Residue by residue: a minibinder against a C_GCAxxG_C_C family protein from Bacillota

The target is a C_GCAxxG_C_C family protein from Bacillota.

Target sequence: MNREDYAVSLRNRGYNCAQAVICAFADQCDLSEEQLFAVSECFGSGLGCTEGTCGALTAACMLAGLTTSSRHLDHPDSKARTYMTERNVIHDFKQQAGALVCRDIKGLDTGKVLCECEECVRIAVRLAEQYLFAQEVE

Starting binder sequence: SLKLEYKKLIRIARDTIREIEANPGLTFKQAVDIFLANAKDLVKKYDDKMVKRFFDNAAEIKKLYKPDDDASNAKSMLEEIVEQLLKAQ

The structures and binding effects described here are all computed, not measured, and only experiments could confirm them.

Does p.Arg53Met/p.Met77Asn affect how the binder binds the target? It seems to: predicted binding weakens by a large margin. The parent sequence, meaning the best design so far, stays as it is, as it does whenever a variant fails to beat it. In the parent, Arg53 on the binder's third helix hydrogen-bonds to the target's Asn88, packs against His91 and forms a salt bridge with Asp92. Met77 on helix 4 rests on the target's Ala80 and Met84. With both replaced, the model finds no placement it trusts. Methionine has no charge to offer Asp92, and asparagine is a polar stand-in for a greasy contact, which may be why.

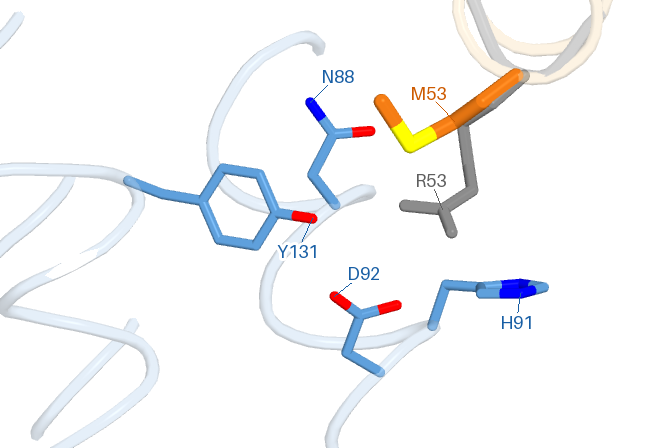
p.Arg53Met laid onto the earlier design's pose, with the old side chain in gray, the new one in orange and the target's Asn88, His91, Asp92 and Tyr131 in blue. Each close-up shows one of several predicted models, with close polar atoms joined by dashes; the text follows the consensus of the predictions, so the two can differ.

Which is predicted to bind more strongly, p.Asn57His/p.Glu60Gly or the parent sequence? The parent, by a wide margin. Both residues sit on helix 3. Asn57 packs on the target's Met84 and Arg87 and hydrogen-bonds to Arg87 and Asn88, while Glu60 lies against Arg87. The variant's position on the target can't be modelled with confidence. One likely factor is that glycine removes the negative charge beside Arg87 and puts no side chain in its place.

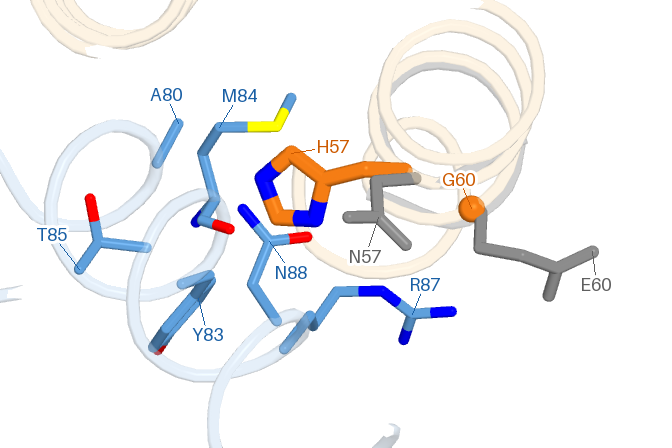
p.Asn57His/p.Glu60Gly laid onto the earlier design's pose, near the target's Met84, Arg87 and Asn88.

Does p.Ala58Tyr/p.Glu60Trp undermine what the parent sequence already does well? Yes, and the predicted loss is large. Ala58, also on helix 3, only grazes the target's Met84, and its neighbor Glu60 packs on Arg87. Again no dependable pose emerges. Two bulky aromatic rings may crowd this face of the helix, though the pair can't show which one matters more.

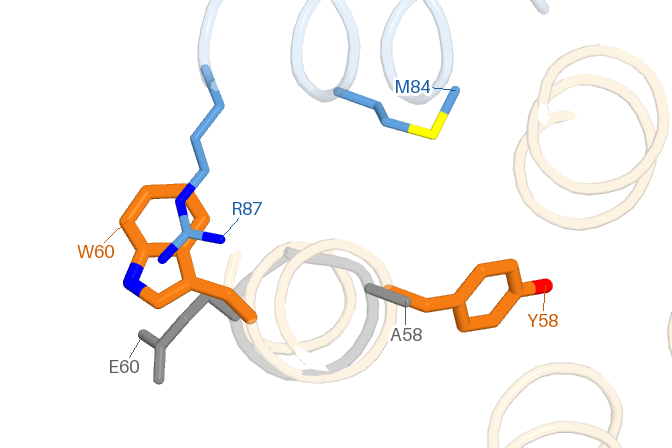
p.Ala58Tyr/p.Glu60Trp beside the target's Met84 and Arg87.

Tighter, looser or the same: what is the verdict on p.Phe28Leu/p.Asn57Met/p.Ser76Asp? Looser, and by a lot, in the model's estimate. Phe28 on helix 2 packs on the target's Ala80. Asn57 contributes the packing and hydrogen bonds already described. Ser76, on helix 4, packs on Arg81, reaches the backbone of Asp77 with its side chain and bonds to Arg81 through its own backbone. The modelled complex loses its definition. Methionine can't replace the hydrogen bonds of Asn57, which may be part of the problem.

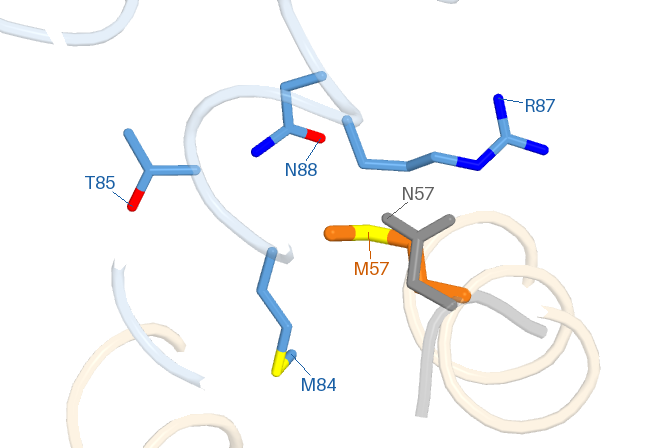
p.Asn57Met near the target's Met84, Thr85, Arg87 and Asn88.

Does the p.Arg53Gln/p.Leu64Ile variant gain or lose affinity compared with the parent sequence? It is predicted to lose affinity, plainly but not drastically. This time the pose holds. Gln53 keeps the hydrogen bond to the target's Asn88 and the packing on His91, but not the salt bridge with Asp92. The binder's Lys49 picks up a salt bridge with Asp92 instead. At the end of helix 3, Ile64 packs on Tyr83 just as Leu64 does. The likeliest reason is the missing charge at position 53, for which Lys49 seems not to compensate fully.

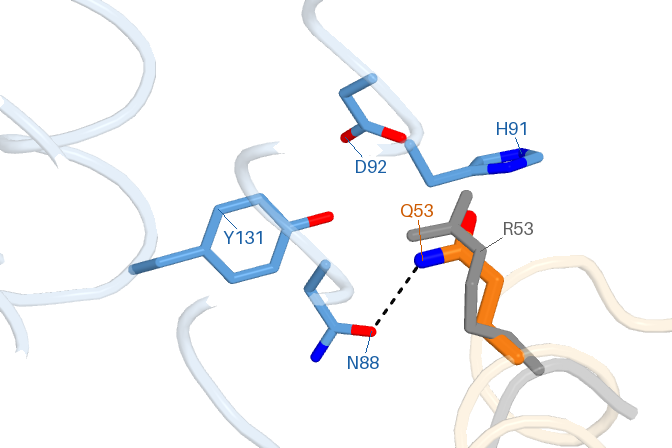
p.Arg53Gln with the target's Asn88, His91, Asp92 and Tyr131.

Does p.Met77Arg/p.Glu80Asp change how the binder binds? It seems to: binding is predicted to be far weaker. Both positions are on helix 4. Met77 covers the target's Ala80 and Met84. Glu80 packs on Arg81, Met84 and Thr85, with a salt bridge to Arg81 and a hydrogen bond to Thr85. No reliable arrangement survives. A charged arginine is probably a poor match for the greasy spot where Met77 sits, much as asparagine may be in the first round.

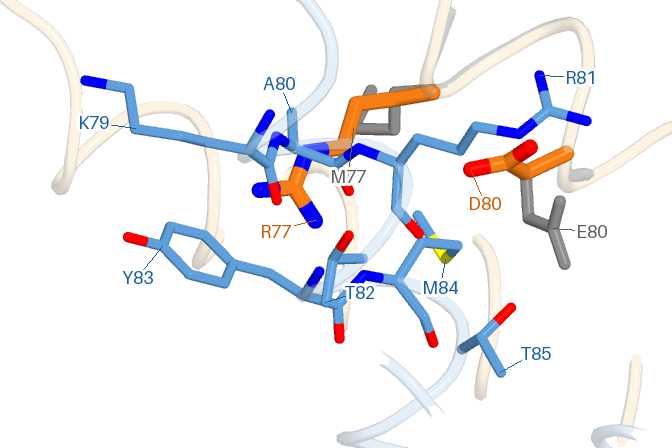
p.Met77Arg/p.Glu80Asp laid onto the earlier design's pose, around the target's Ala80, Arg81, Met84 and Thr85.

Rank p.Arg53Tyr/p.Glu79Gln against the parent sequence: which comes out stronger? The parent is expected to bind much more strongly. Arg53 has its salt bridge with the target's Asp92, and Glu79 on helix 4 has one with Arg81. Neither tyrosine nor glutamine carries a charge to keep these pairings, a plausible reason that the model can't place the variant with confidence.

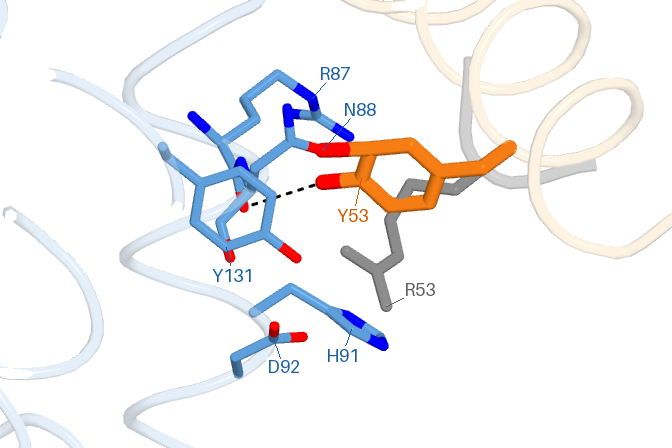
p.Arg53Tyr with the target's Arg87, Asn88, His91, Asp92 and Tyr131.

Does p.Asn57Thr/p.Lys87Leu undermine the parent sequence's strengths? Yes, severely, according to the prediction. Asn57 holds the target's Arg87 and Asn88. Lys87, near the end of helix 4, only skims Tyr131. The pose becomes uncertain once more. Threonine is shorter than asparagine and may not reach both partners, but the effect of leucine at 87 can't be separated out.

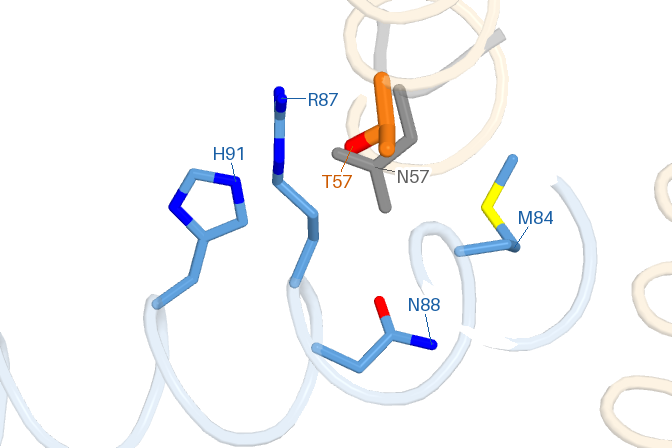
p.Asn57Thr near the target's Met84, Arg87, Asn88 and His91.

What is the verdict on p.Lys49Glu/p.Glu83Lys/p.Lys87Arg: tighter, looser or the same? Tighter, by a clear predicted step, so all three replacements join the parent sequence. Arg87 now hydrogen-bonds to the backbone of the target's Tyr131, Leu132 and Ala134 and packs on Ala134 and Glu136. Lys83 gives up the salt bridge Glu83 had with Arg81 and packs on Glu136, while Glu49, on helix 3, just brushes His91. Elsewhere, Arg53 gains a hydrogen bond to Tyr131, and Leu86 pairs with Val137, backbone to backbone. There are costs: Asn57 loses its bond to Asn88, and Glu79 and Glu80 lose their salt bridges with Arg81. Two positive side chains near the acidic Glu136 probably help, though the three replacements aren't tested apart.

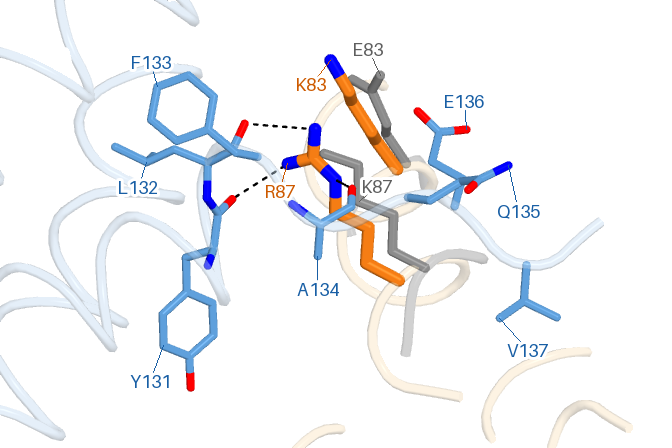
p.Glu83Lys/p.Lys87Arg with the target's Tyr131, Leu132, Ala134, Glu136 and Val137.

Does p.Phe28Ala/p.Ala58Ser gain or lose affinity? It loses a great deal, by prediction. Phe28 packs on the target's Ala80, and Ala58 lightly touches Met84. The variant yields no pose worth trusting. Alanine is too small to fill the space of a phenylalanine ring, so that loss is a reasonable suspect, while serine adds little bulk at 58.

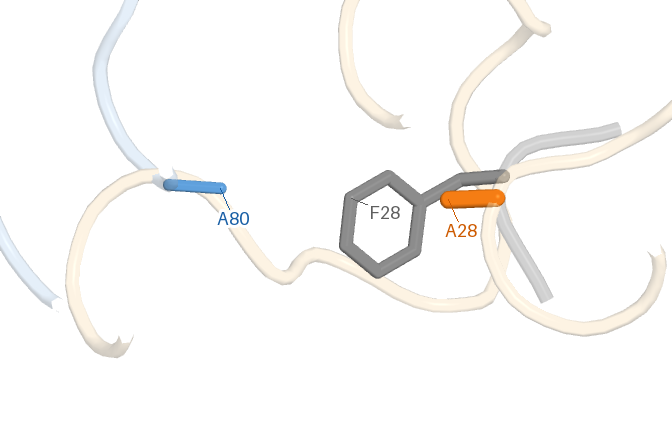
p.Phe28Ala laid onto the earlier design's pose, beside the target's Ala80.

Does p.Arg18Lys/p.Phe55Tyr affect binding? It doesn't appear to: the prediction is about the same, and the parent sequence is kept. Position 18 on helix 1 and position 55 on helix 3 have no steady contact with the target before or after, which fits the quiet result.

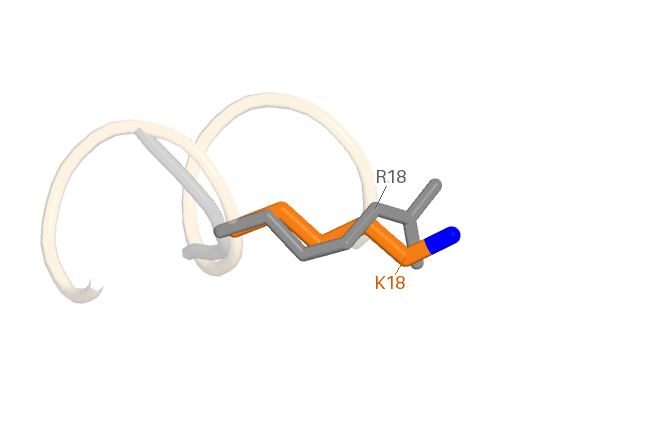
p.Arg18Lys, with no target residue close enough to be drawn.

Which is predicted to bind more strongly, p.Phe54Ser/p.Glu80Asp or the parent sequence? The parent, by a plain margin. Phe54 on helix 3 packs on the target's Met84, whereas Ser54 hardly reaches it. Asp80 still packs on Arg81 and keeps the hydrogen bond to Thr85, trading packing on Thr85 for packing on Met84. The binder's Glu49 also ends up near Asp92, like charge facing like. The small, polar serine is probably a weak substitute for an aromatic ring on Met84.

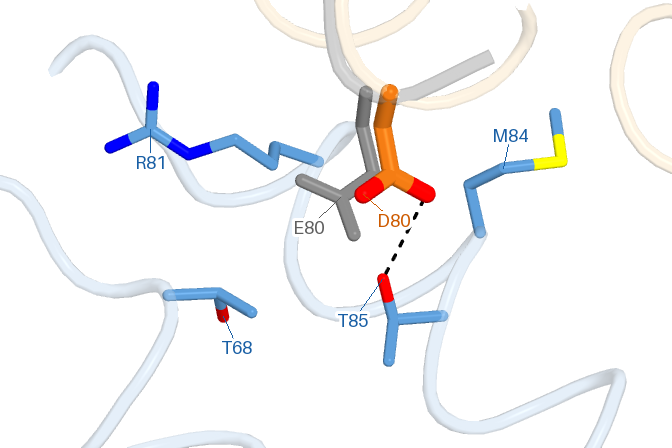
p.Glu80Asp with the target's Thr68, Arg81, Met84 and Thr85.

Does p.Phe54Asn/p.Glu79His undermine the parent sequence? Yes, with a large predicted loss. Asn54 makes only slight contact with the target's Met84, where Phe54 packs firmly. His79 loses the faint touch Glu79 has with Arg81. Losing the greasy contact at 54 probably hurts, but these modest changes don't fully explain so large a drop.

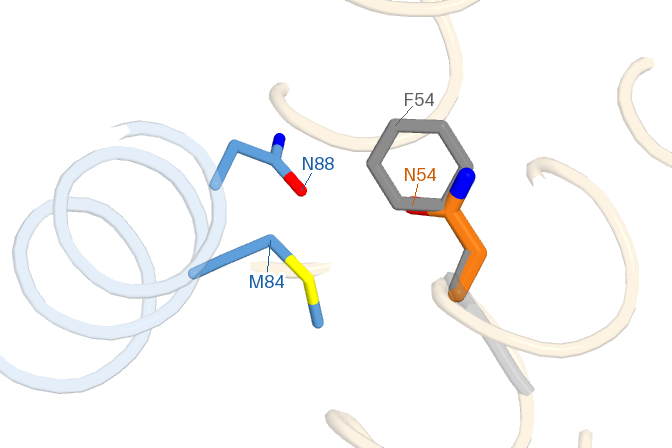
p.Phe54Asn with the target's Met84 and Asn88.

Tighter, looser or the same: how does p.Phe54Arg/p.Arg87Asn come out? Looser, plainly, in the computed comparison. Arg54 finds a hydrogen bond to the target's Asn88 but gives up the packing on Met84. Asn87 still packs on Glu136, but the hydrogen bonds to the backbone of Tyr131, Leu132 and Ala134 are gone. So are the bonds from Gln84 to Tyr131 and from Leu86 to Val137, along with Glu80's packing on Thr85. The shorter, uncharged asparagine probably can't hold this end of the target as arginine does.

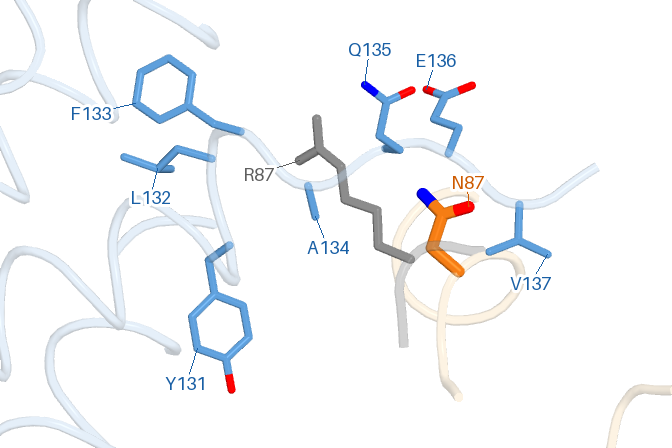
p.Arg87Asn with the target's Tyr131, Leu132, Ala134, Glu136 and Val137.

Does p.Arg53His/p.Ser76Glu/p.Gln84Arg gain or lose affinity? It is predicted to lose it heavily. Arg53 now serves the target's Asn88, His91, Tyr131 and Asp92 together. Ser76 hydrogen-bonds to the backbone of Asp77, and Gln84, on helix 4, to that of Tyr131. With all three replaced, the binder's placement is no longer credible. Histidine is shorter and usually uncharged, so it may serve Asp92 poorly, but blame can't be divided among the three.

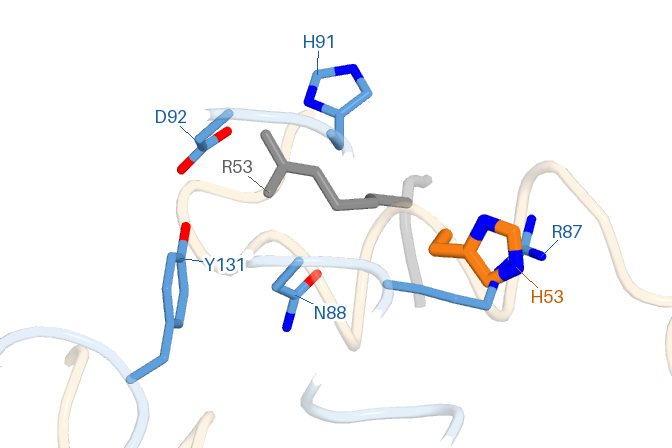
p.Arg53His laid onto the earlier design's pose, near the target's Asn88, His91, Asp92 and Tyr131.

Does p.Ala58Leu/p.Glu60Leu/p.Glu79Trp affect how the binder binds? It seems to, with much weaker binding predicted. Ala58 grazes the target's Met84, Glu60 packs on Arg87, and Glu79 lightly touches Arg81. The modelled interface can't be relied on afterwards. Two acids that face target arginines become uncharged, greasy residues, a likely source of trouble.

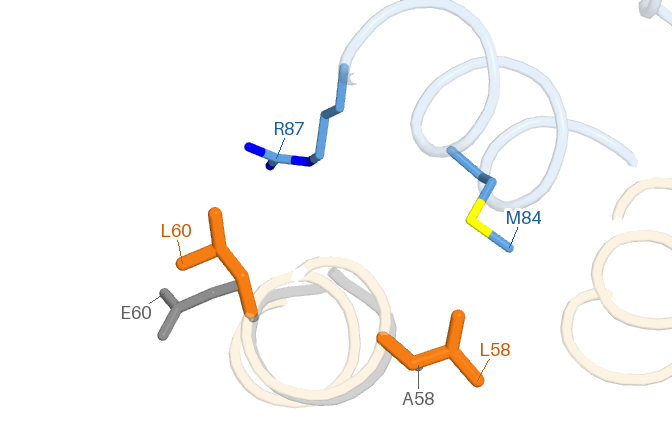
p.Ala58Leu/p.Glu60Leu beside the target's Met84 and Arg87.

Rank p.Ile61Leu/p.Glu80Asp/p.Arg87His against the parent sequence: which is stronger? The parent, by a large predicted margin. Ile61, midway along the helix 3 contact, touches the target's Ala80, Tyr83, Met84 and Arg87. Glu80 holds Thr85, and Arg87 holds the backbone near the target's end. No confident arrangement remains. Histidine is shorter than arginine and may not make the same set of bonds, though the other two replacements could matter as well.

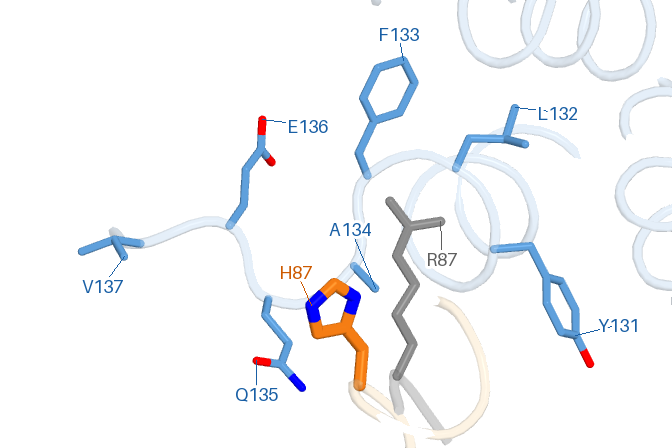
p.Arg87His with the target's Tyr131, Leu132, Ala134, Glu136 and Val137.

Does p.Arg18Lys/p.Tyr65Phe undermine what the parent sequence does well? No, it builds on it, with a large predicted gain, and both replacements are carried forward. Tyr65, in the loop after helix 3, packs on the target's Ala80 and hydrogen-bonds to its backbone. Phe65 gives up that bond and packs on both Lys79 and Ala80. Nearby, the binder's Asp70 gains a hydrogen bond to His75, and Asn73 now packs on Ala80. Lys18 still touches nothing. The greasier ring may suit this spot better, but the contacts alone don't account for the size of the gain.

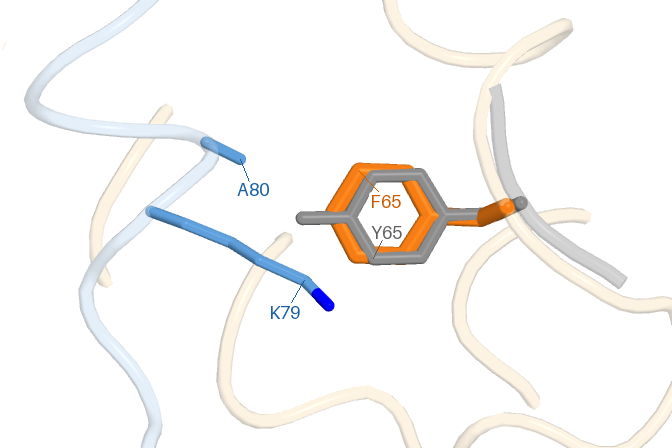
p.Tyr65Phe with the target's Lys79 and Ala80.

The overall best is therefore the starting design with p.Arg18Lys/p.Lys49Glu/p.Tyr65Phe/p.Glu83Lys/p.Lys87Arg, predicted to bind far better than the start.

Final binder sequence: SLKLEYKKLIRIARDTIKEIEANPGLTFKQAVDIFLANAKDLVKKYDDEMVKRFFDNAAEIKKLFKPDDDASNAKSMLEEIVKQLLRAQ

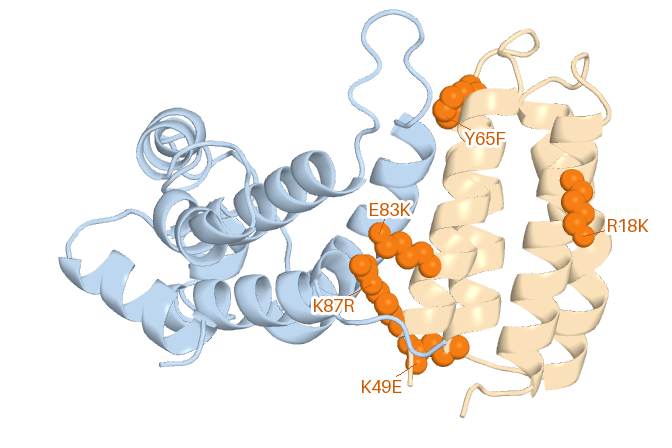
The whole final complex, with the target in pale blue, the binder in pale orange and the side chains that differ from the start as orange spheres.

What does this target want from a binder? The predictions favor a greasy center flanked by well-placed polar and charged groups. Around the target's Ala80, Tyr83 and Met84, they favor keeping Phe28, Phe54, Ile61 and Met77, with phenylalanine at 65. Small or polar side chains at 54 and 77 appear only in weaker variants. Leu64 is less certain, since isoleucine there keeps the same contact and is tried only alongside a change at 53.

Position 53 calls for arginine, facing the target's Asp92: methionine, glutamine, tyrosine and histidine all come with losses, the mildest with glutamine. Asn57 looks equally hard to replace beside Arg87. Acids at 60, 79 and 80 seem worth keeping near the target's arginines, and even aspartate at 80 appears only in losing combinations. Ala58 is best left small, and Ser76 and Gln84 left alone. At the target's far end, a long, positive arginine at 87 suits the exposed backbone and Glu136, with lysine at 83 beside it.

Most of these replacements are tried in company, so the lessons for single positions remain tentative. Positions 18 and 55, away from the interface, look free to vary conservatively.